# Side-chain replacements in a minibinder against a bacterial DUF1877 domain-containing protein

Target, a bacterial DUF1877 domain-containing protein: MEMLCTLRSATEAQRVALLQAPEQLEDFVDDDEDFGDPKGSAFLELDIGEAWHGLQYLLTGTPWEGSPPLDFLVRGGEDVGDIPSEEGTARVFTPAQVQALATALQQVTQKTLRARYDASVMQAQDIYPGTWDEPESEVDLLEELLSYFEELQKFMAAVAKRREALLVHIG

Starting binder: SKILDLFFDIFYFLNSQGKELIEEYKDIKDLDIKREIIYDKLLKKGKDFLDEKAKELNLTEKEYDKFLKIVKRFVEEIVNGL

Modelled complex:
Amino acid sequence: MEMLCTLRSATEAQRVALLQAPEQLEDFVDDDEDFGDPKGSAFLELDIGEAWHGLQYLLTGTPWEGSPPLDFLVRGGEDVGDIPSEEGTARVFTPAQVQALATALQQVTQKTLRARYDASVMQAQDIYPGTWDEPESEVDLLEELLSYFEELQKFMAAVAKRREALLVHIG
Amino acid sequence: SKILDLFFDIFYFLNSQGKELIEEYKDIKDLDIKREIIYDKLLKKGKDFLDEKAKELNLTEKEYDKFLKIVKRFVEEIVNGL
Repeated sequence: MEMLCTLRSATEAQRVALLQAPEQLEDFVDDDEDFGDPKGSAFLELDIGEAWHGLQYLLTGTPWEGSPPLDFLVRGGEDVGDIPSEEGTARVFTPAQVQALATALQQVTQKTLRARYDASVMQAQDIYPGTWDEPESEVDLLEELLSYFEELQKFMAAVAKRREALLVHIG
Repeated sequence: SKILDLFFDIFYFLNSQGKELIEEYKDIKDLDIKREIIYDKLLKKGKDFLDEKAKELNLTEKEYDKFLKIVKRFVEEIVNGL
């Protein structure tokens, strides 16, 4: 079974609408019905797949907690709905929070993340998907995480430049 | 939040139990039979886990029903991945 993370830009109006009508989250995420952007402004989207938990650990040094704002993949923002749906969990961040996120991510270096990467520790702490201590995969997994980190930096900077909100979905 | 944590607790629990059941029944060659057995056993384990957590967290009936749907989704995904 896979647990996947997608980040998507949203206008402030879309953020407010999702908080007011959480049942519309599935329509927004799946793009089956255009929710709140009728006029051709494309949202920005980044699919980081299963990398969300590895990145959480590299950014914060912990599986589930950390110093805001770098724990944003699993913490922070405002929950969309009081409980998760069968499609997963979603949280939204204001445009101001996105500005802080973009700044914080730009201050993180790949050198810091490489130094924190430890396959045995990550396996022992149950970091998803739990394949960290396989010999051949360790090299590929670190470089994959660093590639996603670079994309995450670029994505967040682009959302911040647009002065937009952010949706984080794990499902 | 406690509710977000439960979502991931269910995920990790069912994946762990699913791996054990898949190994236990690895010698069953008929895939439809294997899926049915693992589905039934894994769903029971997931429901028992949720029942225990519902008491610990004082889940409302609405919250319980939502998490039961999540349990069923995870079980179906594990079984369909065989």

All structures and binding effects described here come from computation rather than measurement.

## Variant 1: E77L

Problem: The starting binder is the first reference, the design to beat until a variant improves on it. Its E77, in helix 3, rests against target M1. Does E77L sacrifice predicted binding strength?

Solution: No, predicted strength is preserved. Leucine also touches M1, suggesting that this contact needs no negative charge. With no gain, the replacement is set aside.

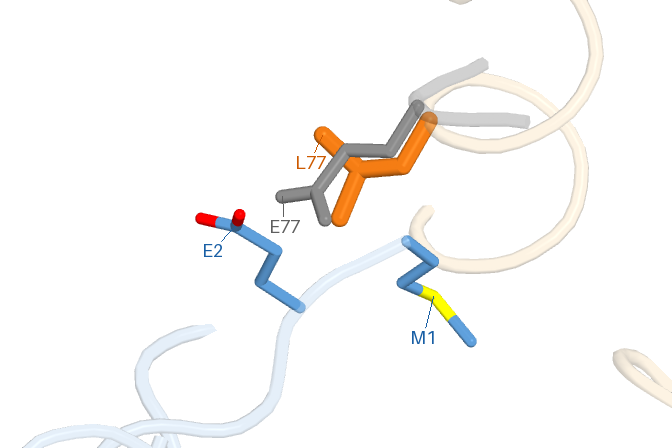
E77L beside target M1 and E2, with the old side chain gray, the new one orange and target residues blue. The close-ups each come from a single predicted structure, whose polar contacts are dashed; the discussion ignores those that don't recur across predictions.

## Variant 2: N15F

Problem: Binder N15, in helix 1, only grazes target M1. Compared with the reference, does N15F improve predicted binding?

Solution: No, predicted binding is on a par. The ring reaches target loop residues Y128, P129 and G130, and the contacts do not explain why this brings no benefit. The reference stands.

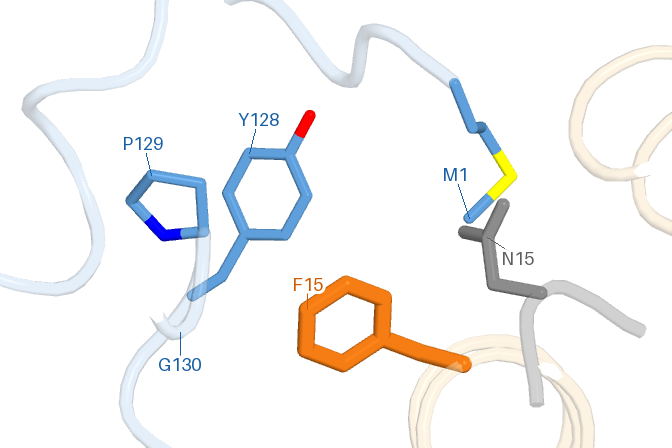
N15F with target M1, Y128, P129 and G130.

## Variant 3: F74I

Problem: Binder F74, in helix 3, lies against target M1 and M3. True or false: with F74I, the binder is predicted to bind less well than the reference.

Solution: True, it is predicted to bind less well, and F74 stays. No reliable pose emerges. A shorter, branched side chain may fit the flexible methionines less well than a flat ring.

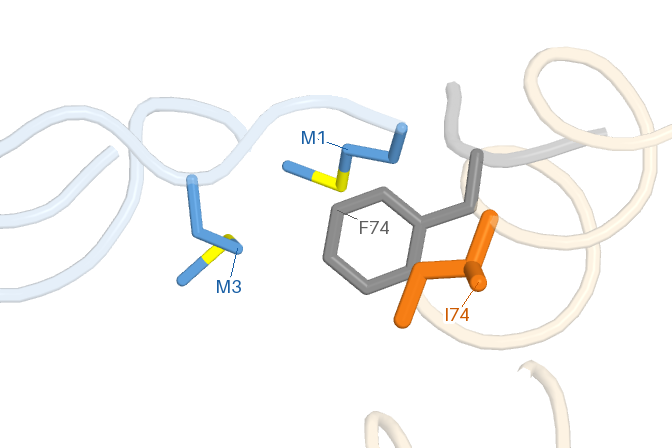
F74I with target M1 and M3.

## Variant 4: I3F+E77D

Problem: Binder I3, in helix 1, touches target I83 and P84, while binder E77 meets target M1. Does I3F+E77D sacrifice predicted binding strength?

Solution: No, predicted strength improves, and this becomes the reference. F3 lies against target D82 and I83, and D77 keeps the M1 contact. The ring may cover this loop better, but the comparison cannot separate the two replacements.

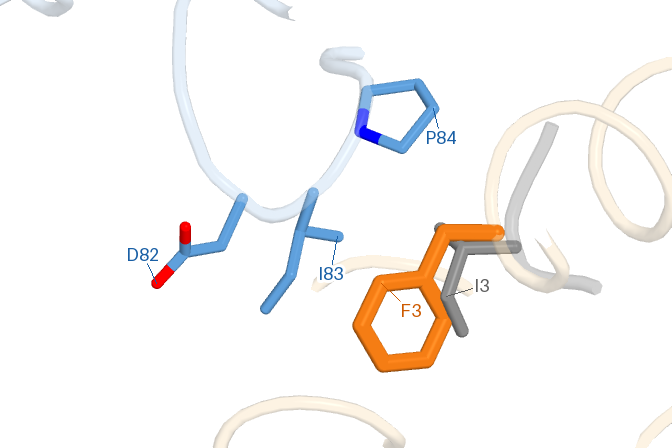
I3F with target D82, I83 and P84.

## Variant 5: F7L

Problem: Binder F7, in helix 1, nestles among target M3, P84, G88 and T89. Does the F7L version have better predicted binding than the reference?

Solution: No, predicted binding declines sharply, and F7 is retained. The variant cannot be placed reliably on the target. Leucine is also hydrophobic, so the site probably depends on the ring's size and shape.

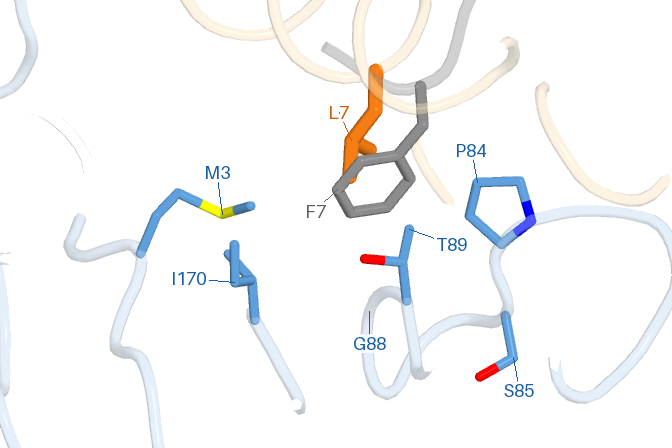
F7L with target M3, P84, S85, G88, T89 and I170.

## Variant 6: Y12I+F74N

Problem: Binder Y12, in helix 1, touches target W64 and D126 and hydrogen-bonds to target H53 and the backbone of D126 and Y128. Binder F74 meets target M1 and M3. True or false: Y12I+F74N weakens predicted binding.

Solution: False; it is predicted to bind about as well, and the reference is unchanged. I12 keeps only W64, and N74 only M1. Binder R73 trades a hydrogen bond to the target's E86 backbone for a salt bridge with E87. That might compensate in part, but the contacts do not really explain why such losses are tolerated.

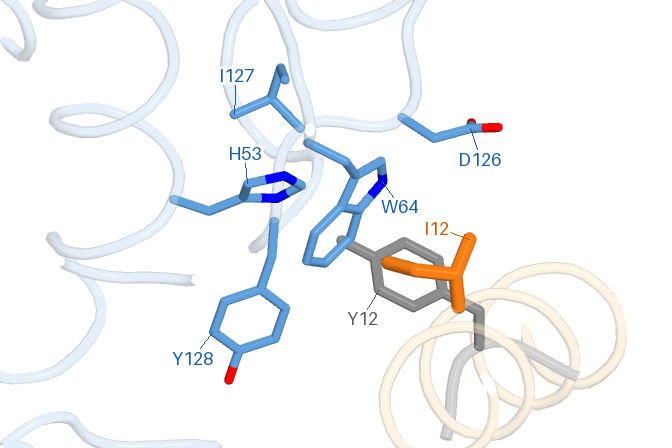
Y12I with target H53, W64, D126, I127 and Y128.

## Variant 7: F74A

Problem: Binder F74 spans target M1 and M3. Does F74A, which leaves a methyl group there, sacrifice predicted binding strength?

Solution: Yes, predicted strength is sacrificed, so F74 remains. A74 touches only M1, binder D77 loses M1, and binder R73 again switches to target E87. Reduced methionine coverage is a plausible cause, though an incomplete one, since Y12I+F74N also gives up M3 and holds level.

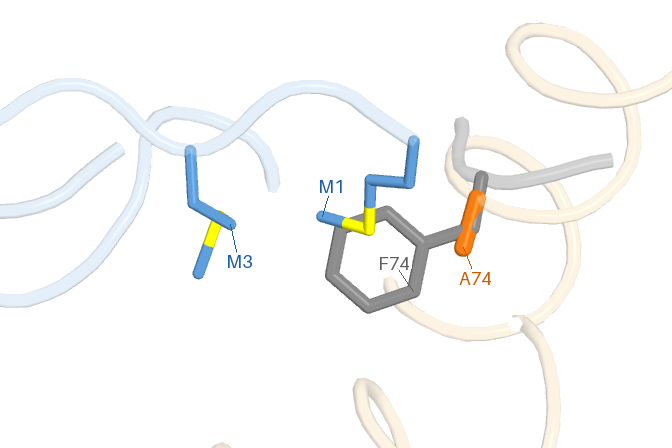
F74A with target M1 and M3.

## Variant 8: F11A+I70H

Problem: Binder F11, in helix 1, contacts target M1, M3 and Y128. Binder I70, in helix 3, lies along target P84, S85 and E86. Relative to the reference, does F11A+I70H improve predicted binding?

Solution: No, predicted binding falls steeply, and neither replacement is kept. There is no dependable pose to inspect. Removing a large ring and making a nonpolar contact more polar could each hurt, and their shares are unknown.

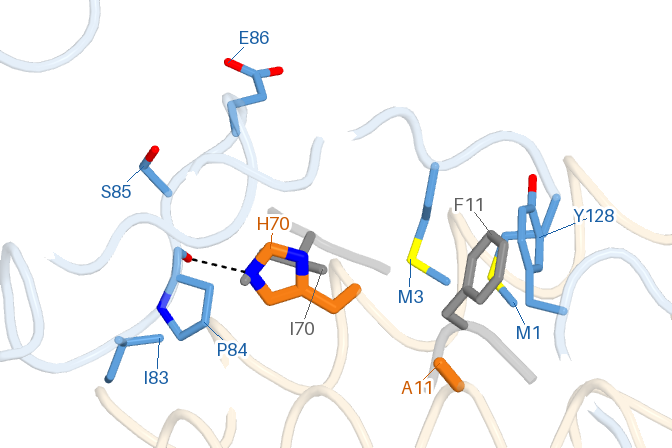
F11A+I70H with target M1, M3, I83, P84, S85, E86 and Y128.

## Variant 9: K69H+F74V

Problem: In binder helix 3, K69 just brushes target E86, and F74 covers target M1 and M3. True or false: with K69H+F74V, predicted binding falls short of the reference.

Solution: True, it is predicted to bind far less well, and the pair is dropped. No trustworthy pose results. Valine branches close to the backbone like isoleucine and may fit poorly for the same reason, but K69H could also contribute.

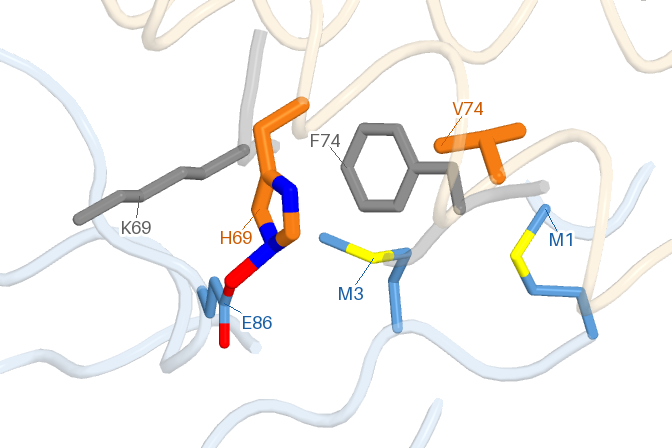
K69H+F74V with target M1, M3 and E86.

## Variant 10: N15F

Problem: In the reference, which now carries I3F+E77D, binder N15 rests against target M1. Does N15F sacrifice predicted binding strength in this setting?

Solution: No, predicted strength improves greatly, giving a new reference. F15 covers target D126, Y128, P129 and G130. Binder F8 gains target V74, and binder F11 gains target W52 and W64, although binder Y12 loses its hydrogen bonds to target H53, D126 and Y128.

Broader nonpolar packing along helix 1 probably outweighs those bonds. The same replacement is neutral in the starting binder, so its value appears to depend on the rest of the sequence.

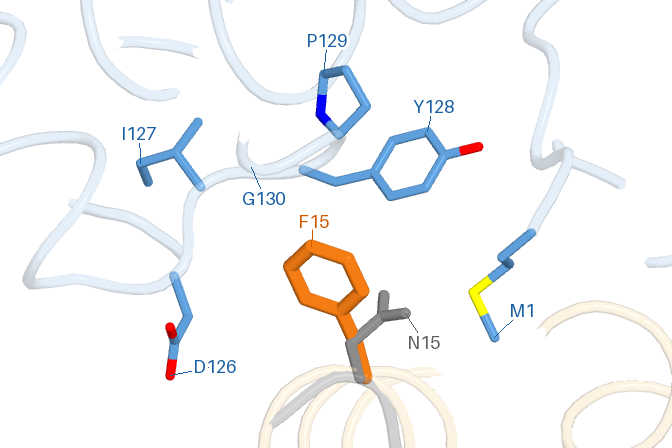
N15F, with the old binder laid onto the new pose, beside target M1, D126, I127, Y128, P129 and G130.

## Variant 11: S1Q

Problem: Binder S1, in the loop that begins the chain, hydrogen-bonds to target D79. Is predicted binding better with S1Q than with the reference?

Solution: No, predicted binding is about level, and S1 stays. Glutamine keeps the D79 bond, touches target G76 and hydrogen-bonds to the backbone of G76 and G77. The cost of ordering a flexible chain end and displacing water may cancel these gains.

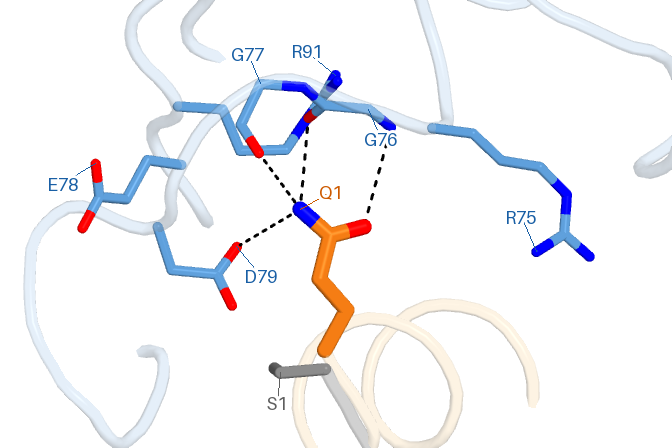
S1Q with target R75, G76, G77, E78, D79 and R91.

## Variant 12: I78Y

Problem: Binder I78, in helix 3, sits against target M1. True or false: with I78Y, the binder is no longer predicted to bind as well as the reference.

Solution: True, predicted binding is much weaker, and I78 is kept. Tyrosine still touches M1, but binder F8 loses target V74, binder F11 loses target W64, and binder Y12 changes hydrogen-bond partners. The bulkier side chain may disturb how helix 1 is seated.

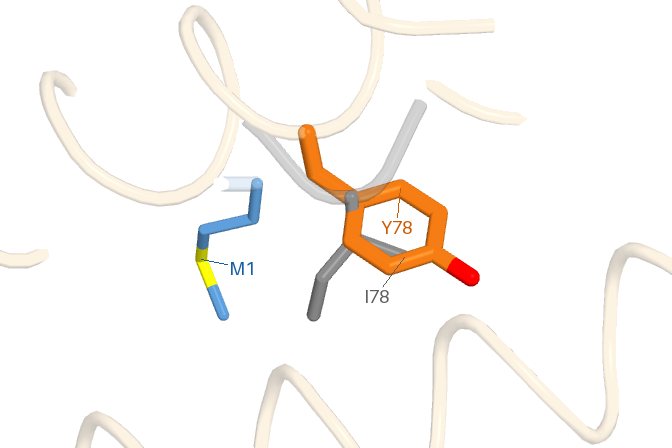
I78Y with target M1.

## Variant 13: L14I

Problem: Binder L14, in helix 1, makes no consistent contact with the target. Does L14I sacrifice predicted binding strength?

Solution: No, predicted strength improves, and this variant becomes the reference. I14 only skims target M1, which hardly explains the gain. Its different branching might help position the binder's nearby F11 and F15.

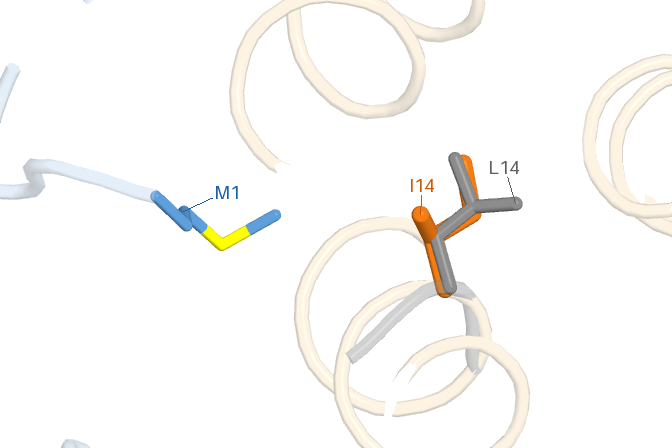
L14I with target M1.

## Variant 14: D5K

Problem: Binder D5, in helix 1, forms a salt bridge with target R75. Compared with the reference, does D5K improve predicted binding?

Solution: No, predicted binding declines, so D5 remains. K5 lies against target W64, the pose shifts, and binder F7 loses target P84 and T89. Reversing the charge likely removes an attraction that helps align the helix.

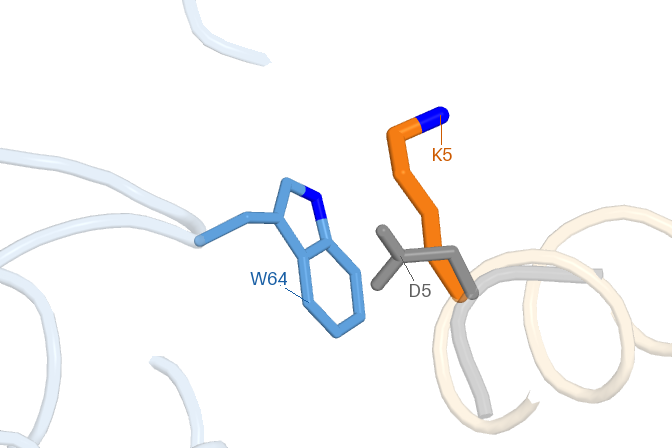
D5K, with the old binder laid onto the new pose, beside target W64.

## Variant 15: F3Y+F74K

Problem: Binder F3 touches target I83, and binder F74 touches target M1 and M3. True or false: F3Y+F74K is predicted to bind less well than the reference.

Solution: True, predicted binding is far weaker, and the reference stands. Y3 keeps I83, K74 reaches only M1, and binder F11 and Y12 both lose target W64. A charge beside the methionines is a plausible cause, but the added hydroxyl at binder position 3 cannot be ruled out.

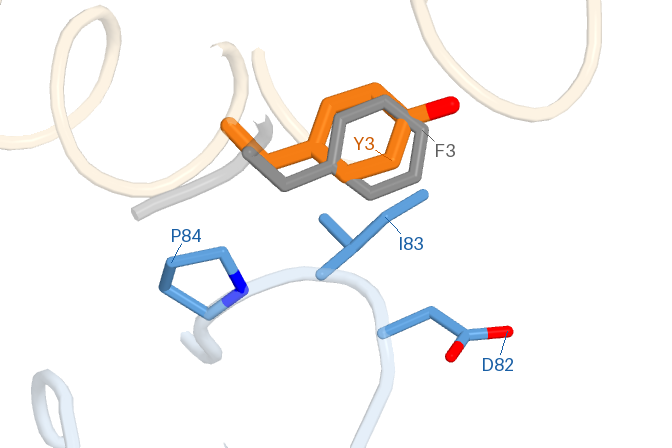
F3Y with target D82, I83 and P84.

## Variant 16: F3I

Problem: Binder F3 rests on target I83. Does F3I, which restores the starting residue, sacrifice predicted binding strength?

Solution: Yes, a great deal of predicted strength is lost, and F3 stays. I3 makes only glancing contact with target D82 and P84. Binder F67 loses target I83, and binder K69 and R73 no longer lean on target E86. This single replacement isolates the ring's value in the current reference, where it seems to help hold the target loop against helix 3.

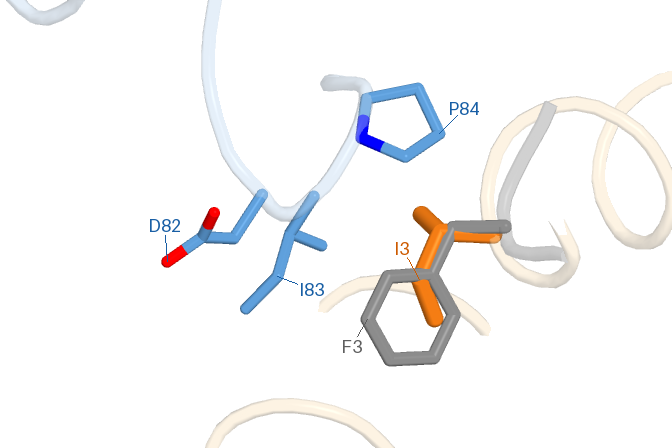
F3I with target D82, I83 and P84.

## Variant 17: E63K

Problem: Binder E63, in helix 3, lies against target I83. Does the E63K version improve on the reference's predicted binding?

Solution: No, predicted binding declines, and E63 is retained. K63 keeps I83 and adds a salt bridge with target D82, while binder K19 loses its hydrogen bond to the target's Q123 backbone. These contacts do not clearly explain the decline; an added salt bridge need not be a net gain.

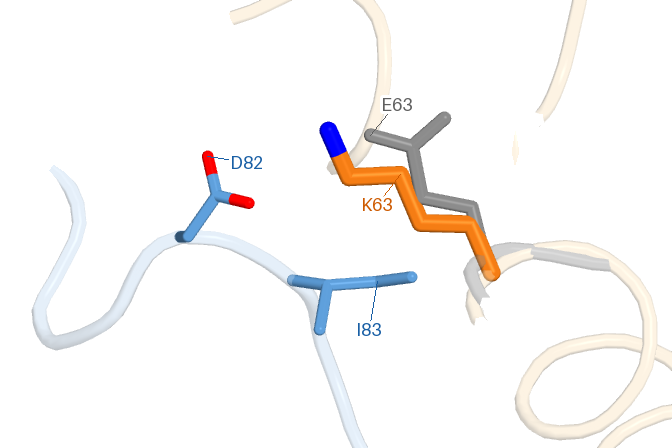
E63K with target D82 and I83.

## What this target wants from a binder

The best design is variant 13, which carries I3F+L14I+N15F+E77D. It is predicted to bind far better than the starting binder, with a well-defined modelled interface.

Final binder: SKFLDLFFDIFYFIFSQGKELIEEYKDIKDLDIKREIIYDKLLKKGKDFLDEKAKELNLTEKEYDKFLKIVKRFVEDIVNGL

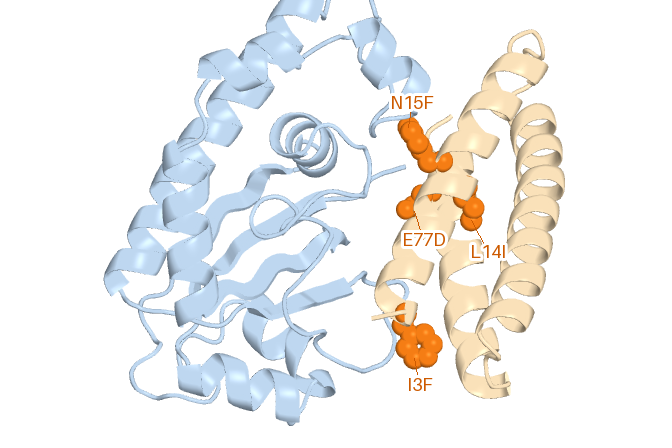
The whole final complex, with the target pale blue, the binder pale orange and side chains that differ from the start shown as orange spheres.

The predictions favor an aromatic face on binder helix 1. Phenylalanine clearly outperforms the aliphatic alternatives tried at position 3, against target I83, and position 7, against target P84, G88 and T89. Binder F15 covers the target's Y128 to G130 loop, though its benefit appears only alongside I3F+E77D. Binder F8 and F11 meet target W52 and W64, but neither is tested alone. Around this face, the predictions favor an acidic residue at binder position 5, opposite target R75, and isoleucine at position 14.

On binder helix 3, they favor keeping F74 against target M1 and M3, and the compact, nonpolar I78 against M1. Asparagine at 74 is tolerated together with Y12I, so that ring is not an absolute requirement. Binder positions 1 and 77 appear more permissive.

The changes to avoid, by these predictions, are shrinking the binder's rings at 3 or 7, placing small or branched aliphatic residues at 74, putting tyrosine at 78, and swapping the acids at 5 or 63 for lysine. Overall, they favor well-fitted nonpolar packing over simply adding polar bonds.